Target, a DNA-binding transcriptional regulator of the MarR family: MTDARNSSSTTRWSRDELPDSGMPAVSPISQQLRDVDALSRAFERRLGTVLTVNQTDLTAMEHLIQDGPLTPSELATRLKVSTAASTLVVDRLVALGHAERHPHERDRRKIVVVPARASVDRTVQELLPVILGIAAIVDEMPEADREVVSTFLDRVASVYRAAVAAP

Starting design, an 86-residue minibinder: SSSSSSSSSSSSFEYFLNNYFPGNKFLRIFLAYYERNDPNNEGLIKILREMLEYLRRLKRRSSNENSIASLERMIRVVEAELERLQ

The predicted pose of the binder on its target:
Amino acid sequence: MTDARNSSSTTRWSRDELPDSGMPAVSPISQQLRDVDALSRAFERRLGTVLTVNQTDLTAMEHLIQDGPLTPSELATRLKVSTAASTLVVDRLVALGHAERHPHERDRRKIVVVPARASVDRTVQELLPVILGIAAIVDEMPEADREVVSTFLDRVASVYRAAVAAP
Amino acid sequence: SSSSSSSSSSSSFEYFLNNYFPGNKFLRIFLAYYERNDPNNEGLIKILREMLEYLRRLKRRSSNENSIASLERMIRVVEAELERLQ
């Protein structure tokens, strides 16, 4: 049982400490950041379940909400897929009641896709407990504590920005 | 020199979206959507009323004085935005 990585919490390192290698002990803060990231992704999957859509569909809805109205070709460019694949996404969103086709304002031969208002409202409603819960936590913190946390998170974000930009 | 007298307090939904949930792109996107697509503010008003109900429930459940004070301040911000939009 040499690789009991996640099989037992009682006999494992409680903080994922490395063997005696001269390296510093792993901080619980690093694990907490990973936990928050994993929970944020799980929440995004919950949004997909609530709306009955996959990840590509959610990304399409983001573009439609942010930049709409969009033609299917414009949506394809933003999704970085073929126009045919974009049309399948639009078909699925329309069938699910998450998007609508409308005539283009300046060229009635063209169609544009917009998000369904009820779907936008539902998505906001699902986000409210998280938004408000976190806002309340931050707002009740003393200013000095907020500054420490803010500085820490900014430095962590800088590490990630550098990693994302690496060749 | 800062000019903080602008309408930032009248945009409480935008404030919360931009400052308290930076890892979720949907939060920033929704402000822009309602600005473009909600000329009577009907959906925004409905959502602000839901926010207010949720904040009031959180306040009723809290026994911590700092939490209660924080929630009261957030409630006042949402109420002010509702008054501005109506």
């Amino acid at each position: 049982m040499t690789d009991a990585r996640n099989s037992s919490s009682t006999t494992r390192w409680s903080r994922d400490e490395l063997p005696d290698s001269g390296m510093p002990a792993v901080s619980p803060i690093s694990q907490q950041l990973r936990d928050v990231d994993a929970l944020s992704r799980a929440f995004e999957r919950r949004l997909g379940t609530v709306l009955t859509v996959n990840q590509t569909d959610l990304t399409a809805m983001e573009h439609l909400i942010q930049d709409g109205p969009l033609t299917p070709s414009e949506l394809a460019t933003r999704l970085k897929v073929s126009t045919a694949a974009s049309t399948l996404v639009v078909d699925r969103l329309v069938a699910l009641g998450h998007a609508e086709r409308h005539p283009h304002e300046r060229d009635r031969r063209k169609i544009v896709v917009v998000p369904a208002r009820a779907s936008v409202d539902r998505t906001v409603q699902e986000l409210l407990p998280v938004i408000l819960g976190i806002a309340a936590i931050v707002d009740e913190m003393p200013e000095a504590d907020r500054e420490v946390v803010s500085t820490f998170l900014d430095r962590v974000a800088s590490v990630y920005r550098a990693a994302v930009a690496a060749p | 020199s800062s000019s903080s007298s602008s309408s930032s307090s009248s945009s409480s939904f935008e404030y919360f979206l931009n400052n308290y949930f930076p890892g979720n792109k949907f939060l920033r996107i929704f402000l822009a959507y309602y600005e473009r697509n909600d000329p009577n503010n009907e959906g925004l008003i409905k959502i602000l009323r839901e926010m207010l109900e949720y904040l009031r429930r959180l306040k009723r459940r809290s026994s911590n004085e700092n939490s209660i004070a924080s929630l009261e301040r957030m409630i006042r911000v949402v109420e002010a935005e509702l008054e501005r939009l109506q």

The site was largely helical. On the target, Ile65 and Gln66 lay near a helix running from the charged Arg117 and Asp121, through the nonpolar Val124, Leu128 and Leu132, to the acidic Asp139 and Glu140. The starting binder met this surface with its second, third and fourth helices. All structures described here were generated by a model, and every effect on binding was predicted from them, not measured.

## Round 1: positions 20, 26 and 37

The binder mutations p.Tyr20Leu, p.Phe26His and p.Asn37Tyr together left predicted binding about unchanged. Leu20 reached the target's Asp139 and Tyr37 its Val114, while His26 gave up the packing of phenylalanine against the target's Glu62. The binder's Tyr33 also gained hydrogen bonds to the target backbone. These additions brought no net benefit, and the starting design remained the running best.

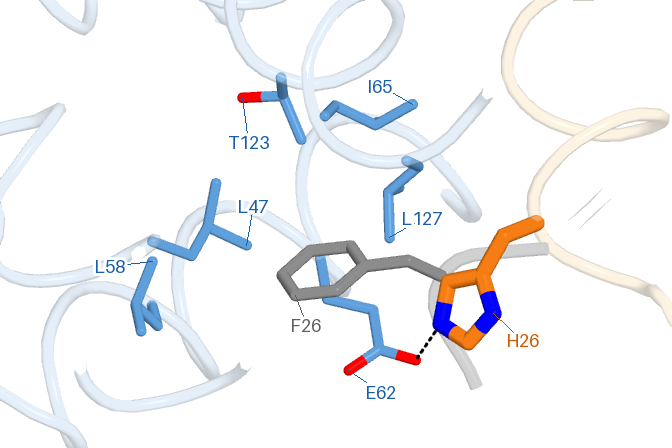
The p.Phe26His mutation near target Glu62, Ile65 and Leu127, with the old side chain gray, the new one orange and target residues blue. These views use one predicted model apiece and draw its polar contacts as dashes; the text follows the consensus of the predictions, so the two can differ.

## Round 2: positions 23 and 44

Pairing p.Gly23Ser with p.Leu44Lys made no appreciable predicted difference. Neither binder position, one in a loop and one in helix 3, contacted the target consistently before or after, which probably explains the tolerance. The pair was not kept.

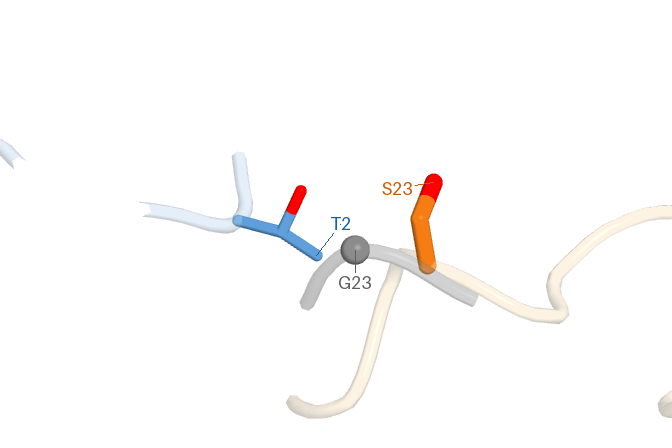
The p.Gly23Ser mutation and target Thr2, with the old binder laid onto the new pose.

## Round 3: position 26

On its own, p.Phe26Gln was predicted to stabilize the complex. In binder helix 2, phenylalanine had packed against the target's Glu62, whereas glutamine only grazed Glu62 and Leu127. A polar amide may suit an acidic neighbour better than an aromatic ring does, but the contacts alone did not explain the gain. This design became the running best.

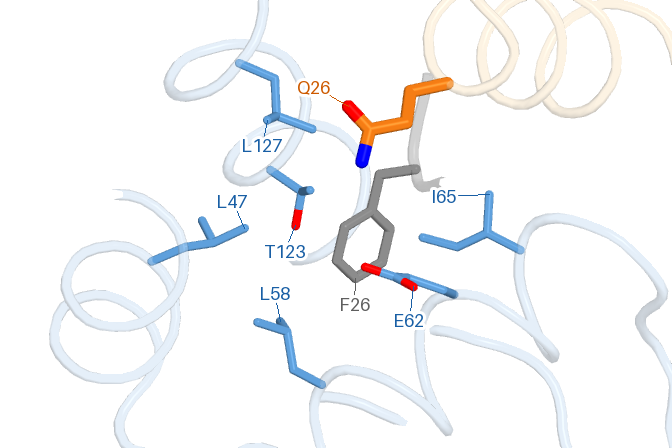
The p.Phe26Gln mutation near target Glu62, Ile65 and Leu127.

## Round 4: positions 30, 43 and 73

Combining p.Phe30Asn, p.Gly43Thr and p.Arg73Tyr gave a large predicted loss. The binder's Phe30 had lain against target Ile65, Val120, Thr123, Val124 and Leu127; asparagine reached only the valines. Thr43 gained a hydrogen bond to target Arg117, and Tyr73 lost the arginine's faint contact with target Asp139. A small polar group on a mostly nonpolar patch was the likeliest cause, though it was not tested alone. The set was discarded.

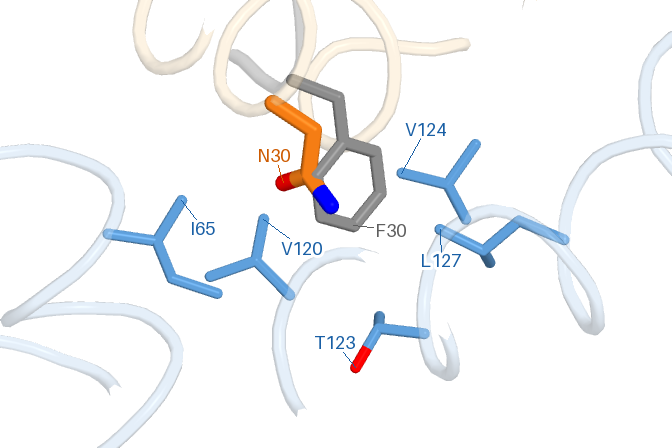
The p.Phe30Asn mutation facing target Ile65, Val120, Thr123, Val124 and Leu127.

## Round 5: positions 32, 54 and 66

The mutations p.Ala32Asn, p.Tyr54His and p.Asn66Arg produced a predicted gain. Binder position 32 stayed clear of the target, and His54 kept the tyrosine's packing on target Pro129 and Leu132. In helix 4, Arg66 reached target Glu140 and Pro142, which asparagine had not. A long cation seemed suited to that acidic region, but its share of the gain was unknown. All three entered the running best.

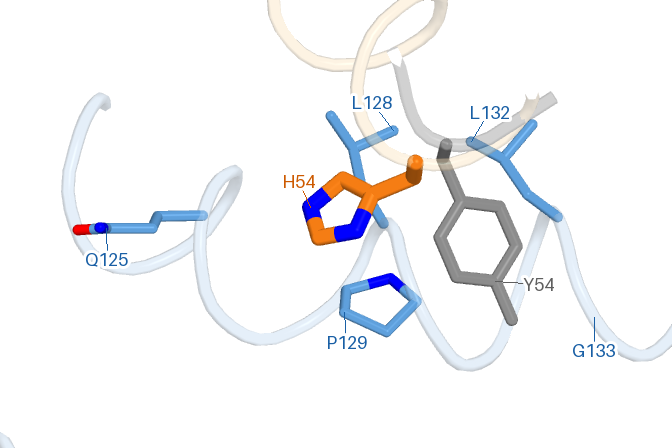
The p.Tyr54His mutation beside target Leu128, Pro129 and Leu132.

## Round 6: positions 25 and 66

Introducing p.Lys25Gln with the reversion p.Arg66Asn was predicted to be roughly neutral. Binder position 25 had no stable contact in either form. Asn66 lost the packing on target Pro142 and merely brushed Glu140, casting doubt on the arginine as the source of the preceding gain. The running best retained Lys25 and Arg66.

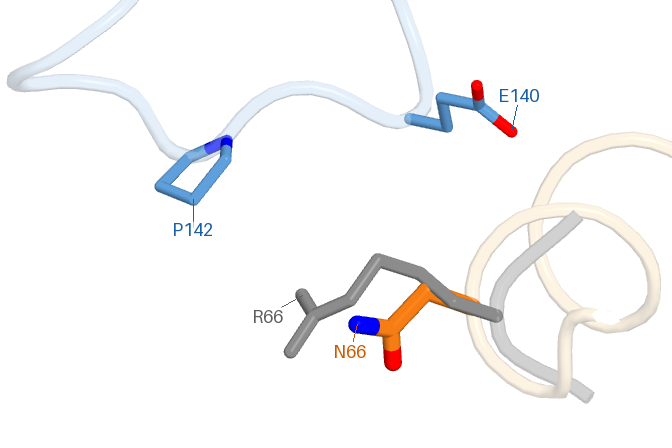
The p.Arg66Asn mutation near target Glu140 and Pro142.

## Round 7: position 46

With p.Lys46Ala, predicted stability hardly moved. Alanine removed a salt bridge between binder helix 3 and the target's Asp121. That ion pair appeared dispensable, perhaps because pairing charges repays little more than the cost of taking them out of water. The running best kept its lysine.

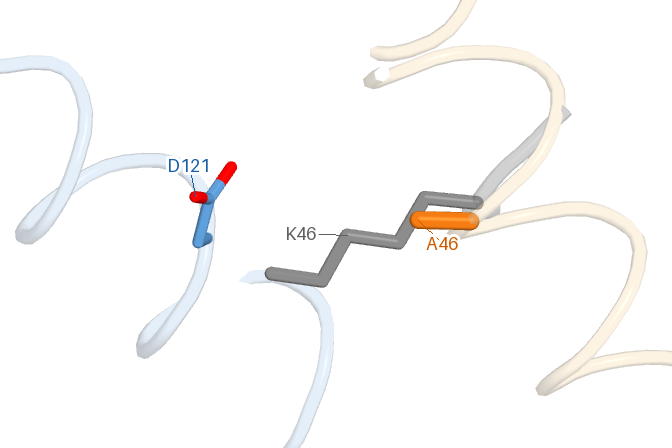
The p.Lys46Ala mutation opposite target Asp121.

## Round 8: positions 21, 24 and 33

Together, p.Phe21Val, p.Asn24Leu and p.Tyr33Asn were predicted to destabilize the complex greatly. In the binder loop, Val21 kept target Ala135 but lost Ile131 and Leu132, while Leu24 picked up Ile131 and Ala135. Tyr33 had spanned target Ile65, Pro115, Arg117 and Val120; asparagine held only Ile65, adding a hydrogen bond to its backbone. The new contacts probably could not replace the surface that the aromatic rings had covered, and none of the mutations was retained.

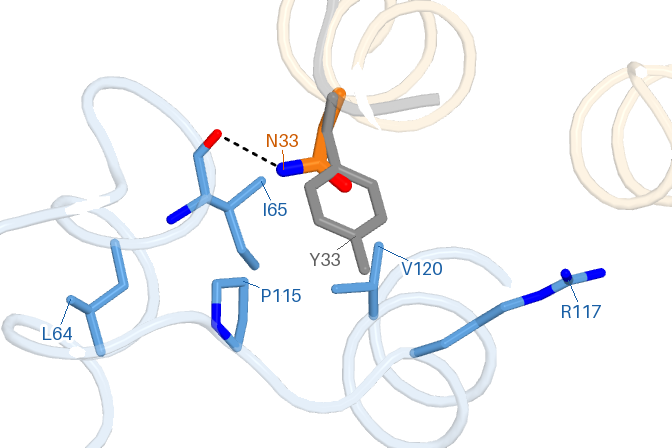
The p.Tyr33Asn mutation among target Ile65, Pro115, Arg117 and Val120.

## Round 9: positions 26 and 66

Neither a gain nor a loss was predicted for p.Gln26Arg with p.Arg66Asp. The binder's Arg26 formed salt bridges with target Glu44 and Glu62 and packed on Leu127, where glutamine had made only glancing contacts. Asp66 surrendered the packing on target Pro142 and scarcely met Glu140. The effects may have cancelled, or both may have been small. The running best was unchanged.

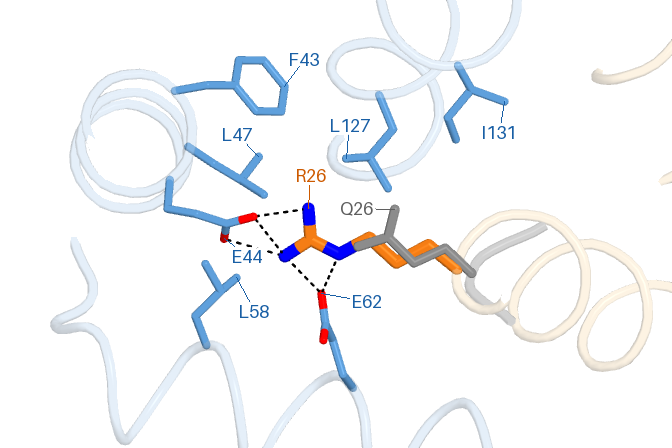
The p.Gln26Arg mutation near target Glu44, Glu62 and Leu127.

## Round 10: positions 27, 54 and 55

A large predicted loss followed p.Leu27Glu, p.His54Arg and p.Leu55Ala. The binder's Arg54 still packed on target Pro129 and Leu132, but Ala55 was too short to maintain full contact with Leu132, and Glu27 lost a light contact with target Leu128. Removing leucines and adding charge beside this hydrophobic stretch plausibly weakened the interface or the binder's own packing. The set was dropped.

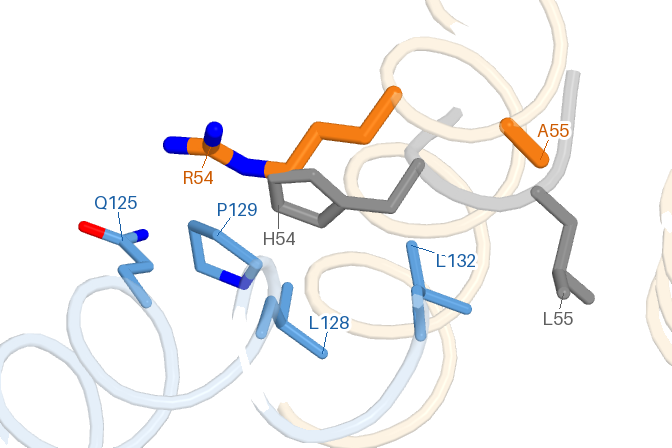
The p.His54Arg and p.Leu55Ala mutations near target Leu128, Pro129 and Leu132.

## Round 11: positions 33, 34 and 36

The helix 2 mutations p.Tyr33Leu, p.Tyr34Glu and p.Arg36Ile brought a severe predicted loss. None of the new binder residues held a lasting contact. Gone were Tyr33's packing around target Ile65 and Val120, Tyr34's packing on target Arg117, Val120 and Val124 and its hydrogen bond to Asp121, and Arg36's hydrogen bond to the target backbone at Ile65. The binder's Phe30 also lost contacts, suggesting that this end of the helix had come loose. The mutations were not kept.

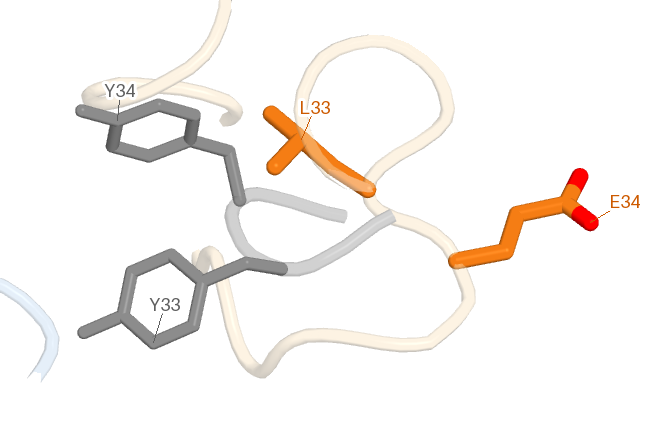
The p.Tyr34Glu and p.Tyr33Leu mutations, with the old binder laid onto the new pose and no target residue close enough to draw.

## Round 12: positions 33 and 55

The pair p.Tyr33Phe and p.Leu55Trp was predicted to destabilize the complex. The binder's Phe33 kept target Ile65, Pro115 and Val120 but lost Arg117. Trp55 still packed on target Leu132 and hydrogen bonded to its backbone, yet binder Met51 lost target Leu128 and binder Met74 lost target Ala135. Either the missing hydroxyl or displacement by the bulky indole could have been responsible. The running best stood.

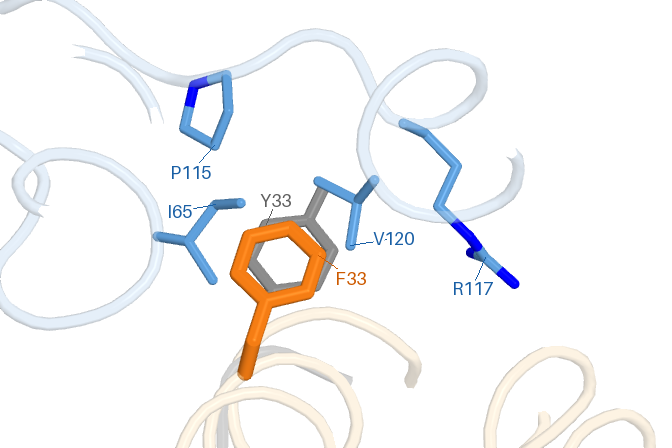
The p.Tyr33Phe mutation among target Ile65, Pro115, Arg117 and Val120.

## Round 13: positions 50 and 67

For p.Glu50Leu with p.Ser67Gly, the result was a predicted gain. In binder helix 3, glutamate had only skimmed target Val124, Gln125 and Leu128, whereas leucine packed on Gln125 and Leu128. Gly67 gave up the serine's hydrogen bond to target Glu140. Replacing a charge with a nonpolar group beside Leu128 was the more plausible benefit, although the two were not separated. Both were carried forward.

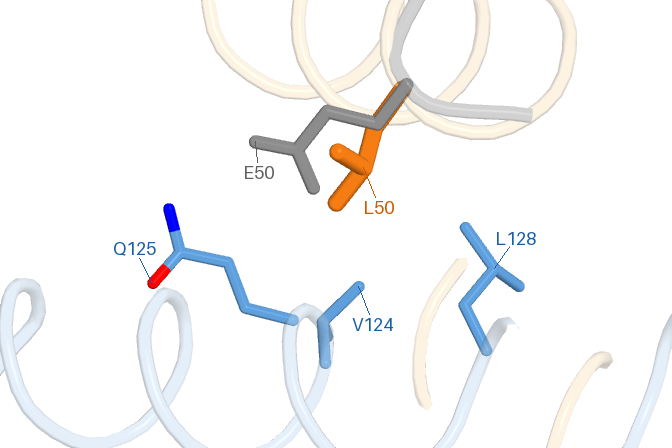
The p.Glu50Leu mutation facing target Val124, Gln125 and Leu128.

## Round 14: positions 27, 33 and 46

Applying p.Leu27Glu, p.Tyr33Phe and p.Lys46Glu led to a large predicted loss. The binder's Phe33 preserved the tyrosine's packing, but Glu27 lost slight contacts with target Leu128 and Ile131, and Glu46 broke the salt bridge to target Asp121. Since alanine at 46 had been tolerated, the broken bridge alone was an unlikely explanation. Repulsion from Asp121, a poorly accommodated charge at 27 or the absent hydroxyl at 33 might each have contributed. All three were rejected.

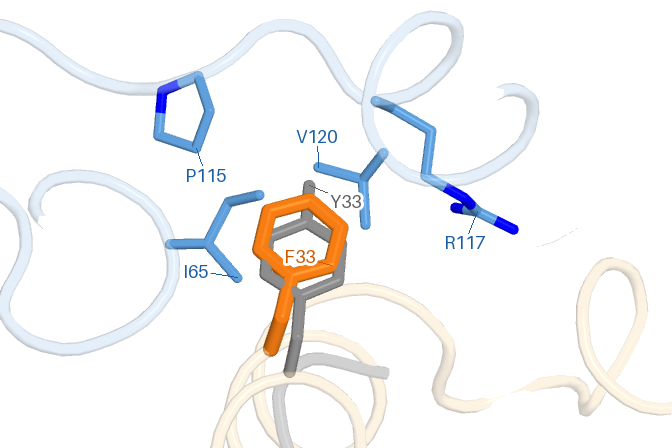
The p.Tyr33Phe mutation near target Ile65, Pro115 and Val120.

## Round 15: positions 30, 55 and 74

The combination of p.Phe30Ile, p.Leu55Tyr and p.Met74Lys was predicted to stabilize the complex. The binder's Ile30 retained only target Val124, and Tyr55 continued to pack on target Leu132. Lys74 exchanged the methionine's packing on target Ala135 and Asp139 for a salt bridge with Asp139, a natural match of charges. Binder residues Leu27, Leu58 and Asn64 gained contacts while Tyr20 and Phe21 lost some, so a shift in seating may also have mattered. This became the running best.

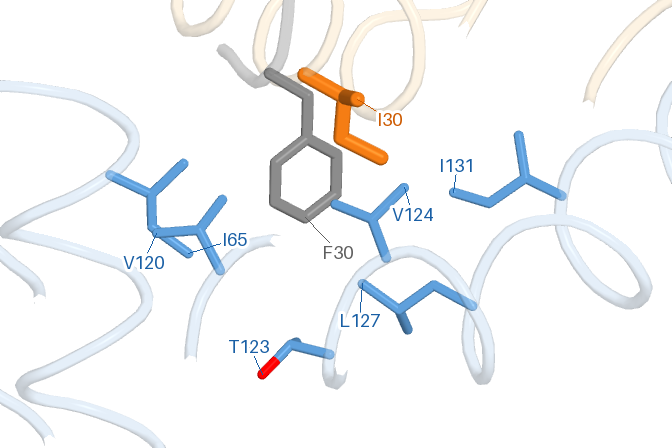
The p.Phe30Ile mutation facing target Ile65, Val124 and Leu127.

## Round 16: position 30

The reversion p.Ile30Phe left predicted stability essentially level. Phenylalanine extended the binder's reach beyond target Val124 to Ile65, Thr123, Leu127 and Ile131, without evident reward. Either hydrophobic side chain thus seemed adequate, and the previous gain probably came from position 55, position 74 or both. Ile30 stayed.

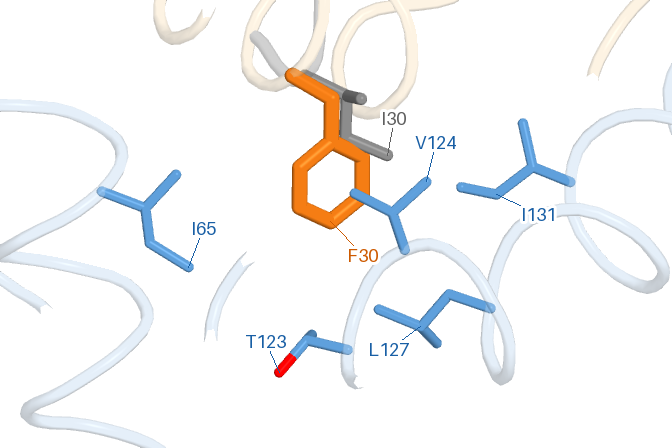
The p.Ile30Phe mutation among target Ile65, Thr123, Val124, Leu127 and Ile131.

## Round 17: positions 34 and 43

Making p.Tyr34Arg and p.Gly43Met together was predicted to destabilize the complex severely. The binder's Tyr34 had packed on target Arg117 and Val124 and hydrogen bonded to Asp121; arginine sustained none of this. Met43 reached target Val120, where glycine had only grazed Arg117. Loss of the tyrosine was the probable cause, as glutamate had also shed these contacts, but crowding by methionine could not be excluded. The pair was discarded.

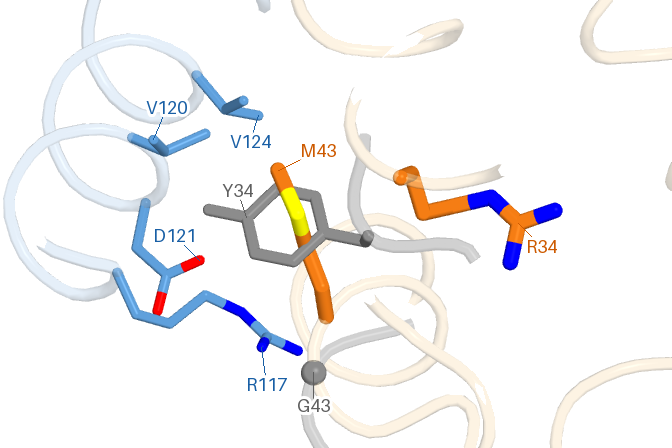
The p.Tyr34Arg and p.Gly43Met mutations near target Arg117, Val120, Asp121 and Val124.

## The final design

The best design overall came from round 15: SSSSSSSSSSSSFEYFLNNYFPGNKQLRIILNYYERNDPNNEGLIKILRLMLEHYRRLKRRSSNERGIASLERKIRVVEAELERLQ

It carried p.Phe26Gln, p.Phe30Ile, p.Ala32Asn, p.Glu50Leu, p.Tyr54His, p.Leu55Tyr, p.Asn66Arg, p.Ser67Gly and p.Met74Lys. It showed a large predicted gain over the starting design, and its interface was modelled with confidence.

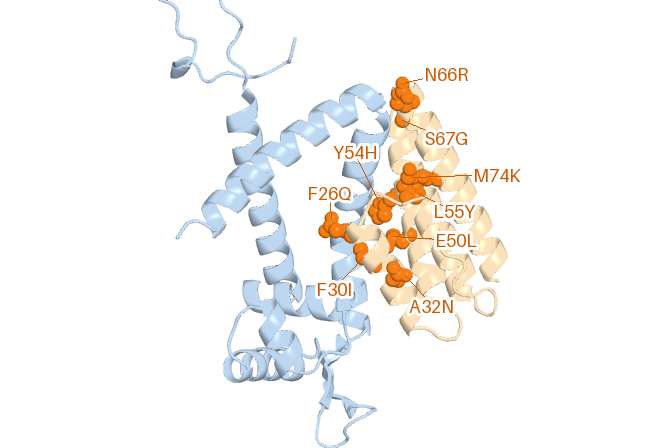
The final complex, with the target pale blue, the binder pale orange and side chains that differ from the start as orange spheres.

## What the predictions favored

The predictions favored nonpolar coverage of the target's Val124, Leu128 and Leu132, supplied by binder Leu27, Ile30 or Phe30, Ile47, Leu50, Met51, Tyr55 and Leu58, with His54 alongside. At one end, they favored tyrosines at binder positions 33 and 34, the first lying on target Ile65 and Val120 and the second combining ring packing with a hydrogen bond to target Asp121. Every round that replaced either tyrosine gave a predicted loss, although always in company with other mutations.

At the other end, the target's Asp139 and Glu140 were met by polar and basic binder residues, including Ser70 and Lys74. Arg66 appeared optional, as did the salt bridge from Lys46. Binder position 26 did better with glutamine than with phenylalanine.

The substitutions to avoid, judging from combined mutations, were glutamate at binder position 27, asparagine at 30, charged residues at 34 and, less certainly, glutamate at 46, alanine or tryptophan at 55 and replacements of Gly43. Additional contacts did not reliably improve predicted binding, and the predictions favored preserving the hydrophobic centre and both tyrosines over collecting new polar bonds.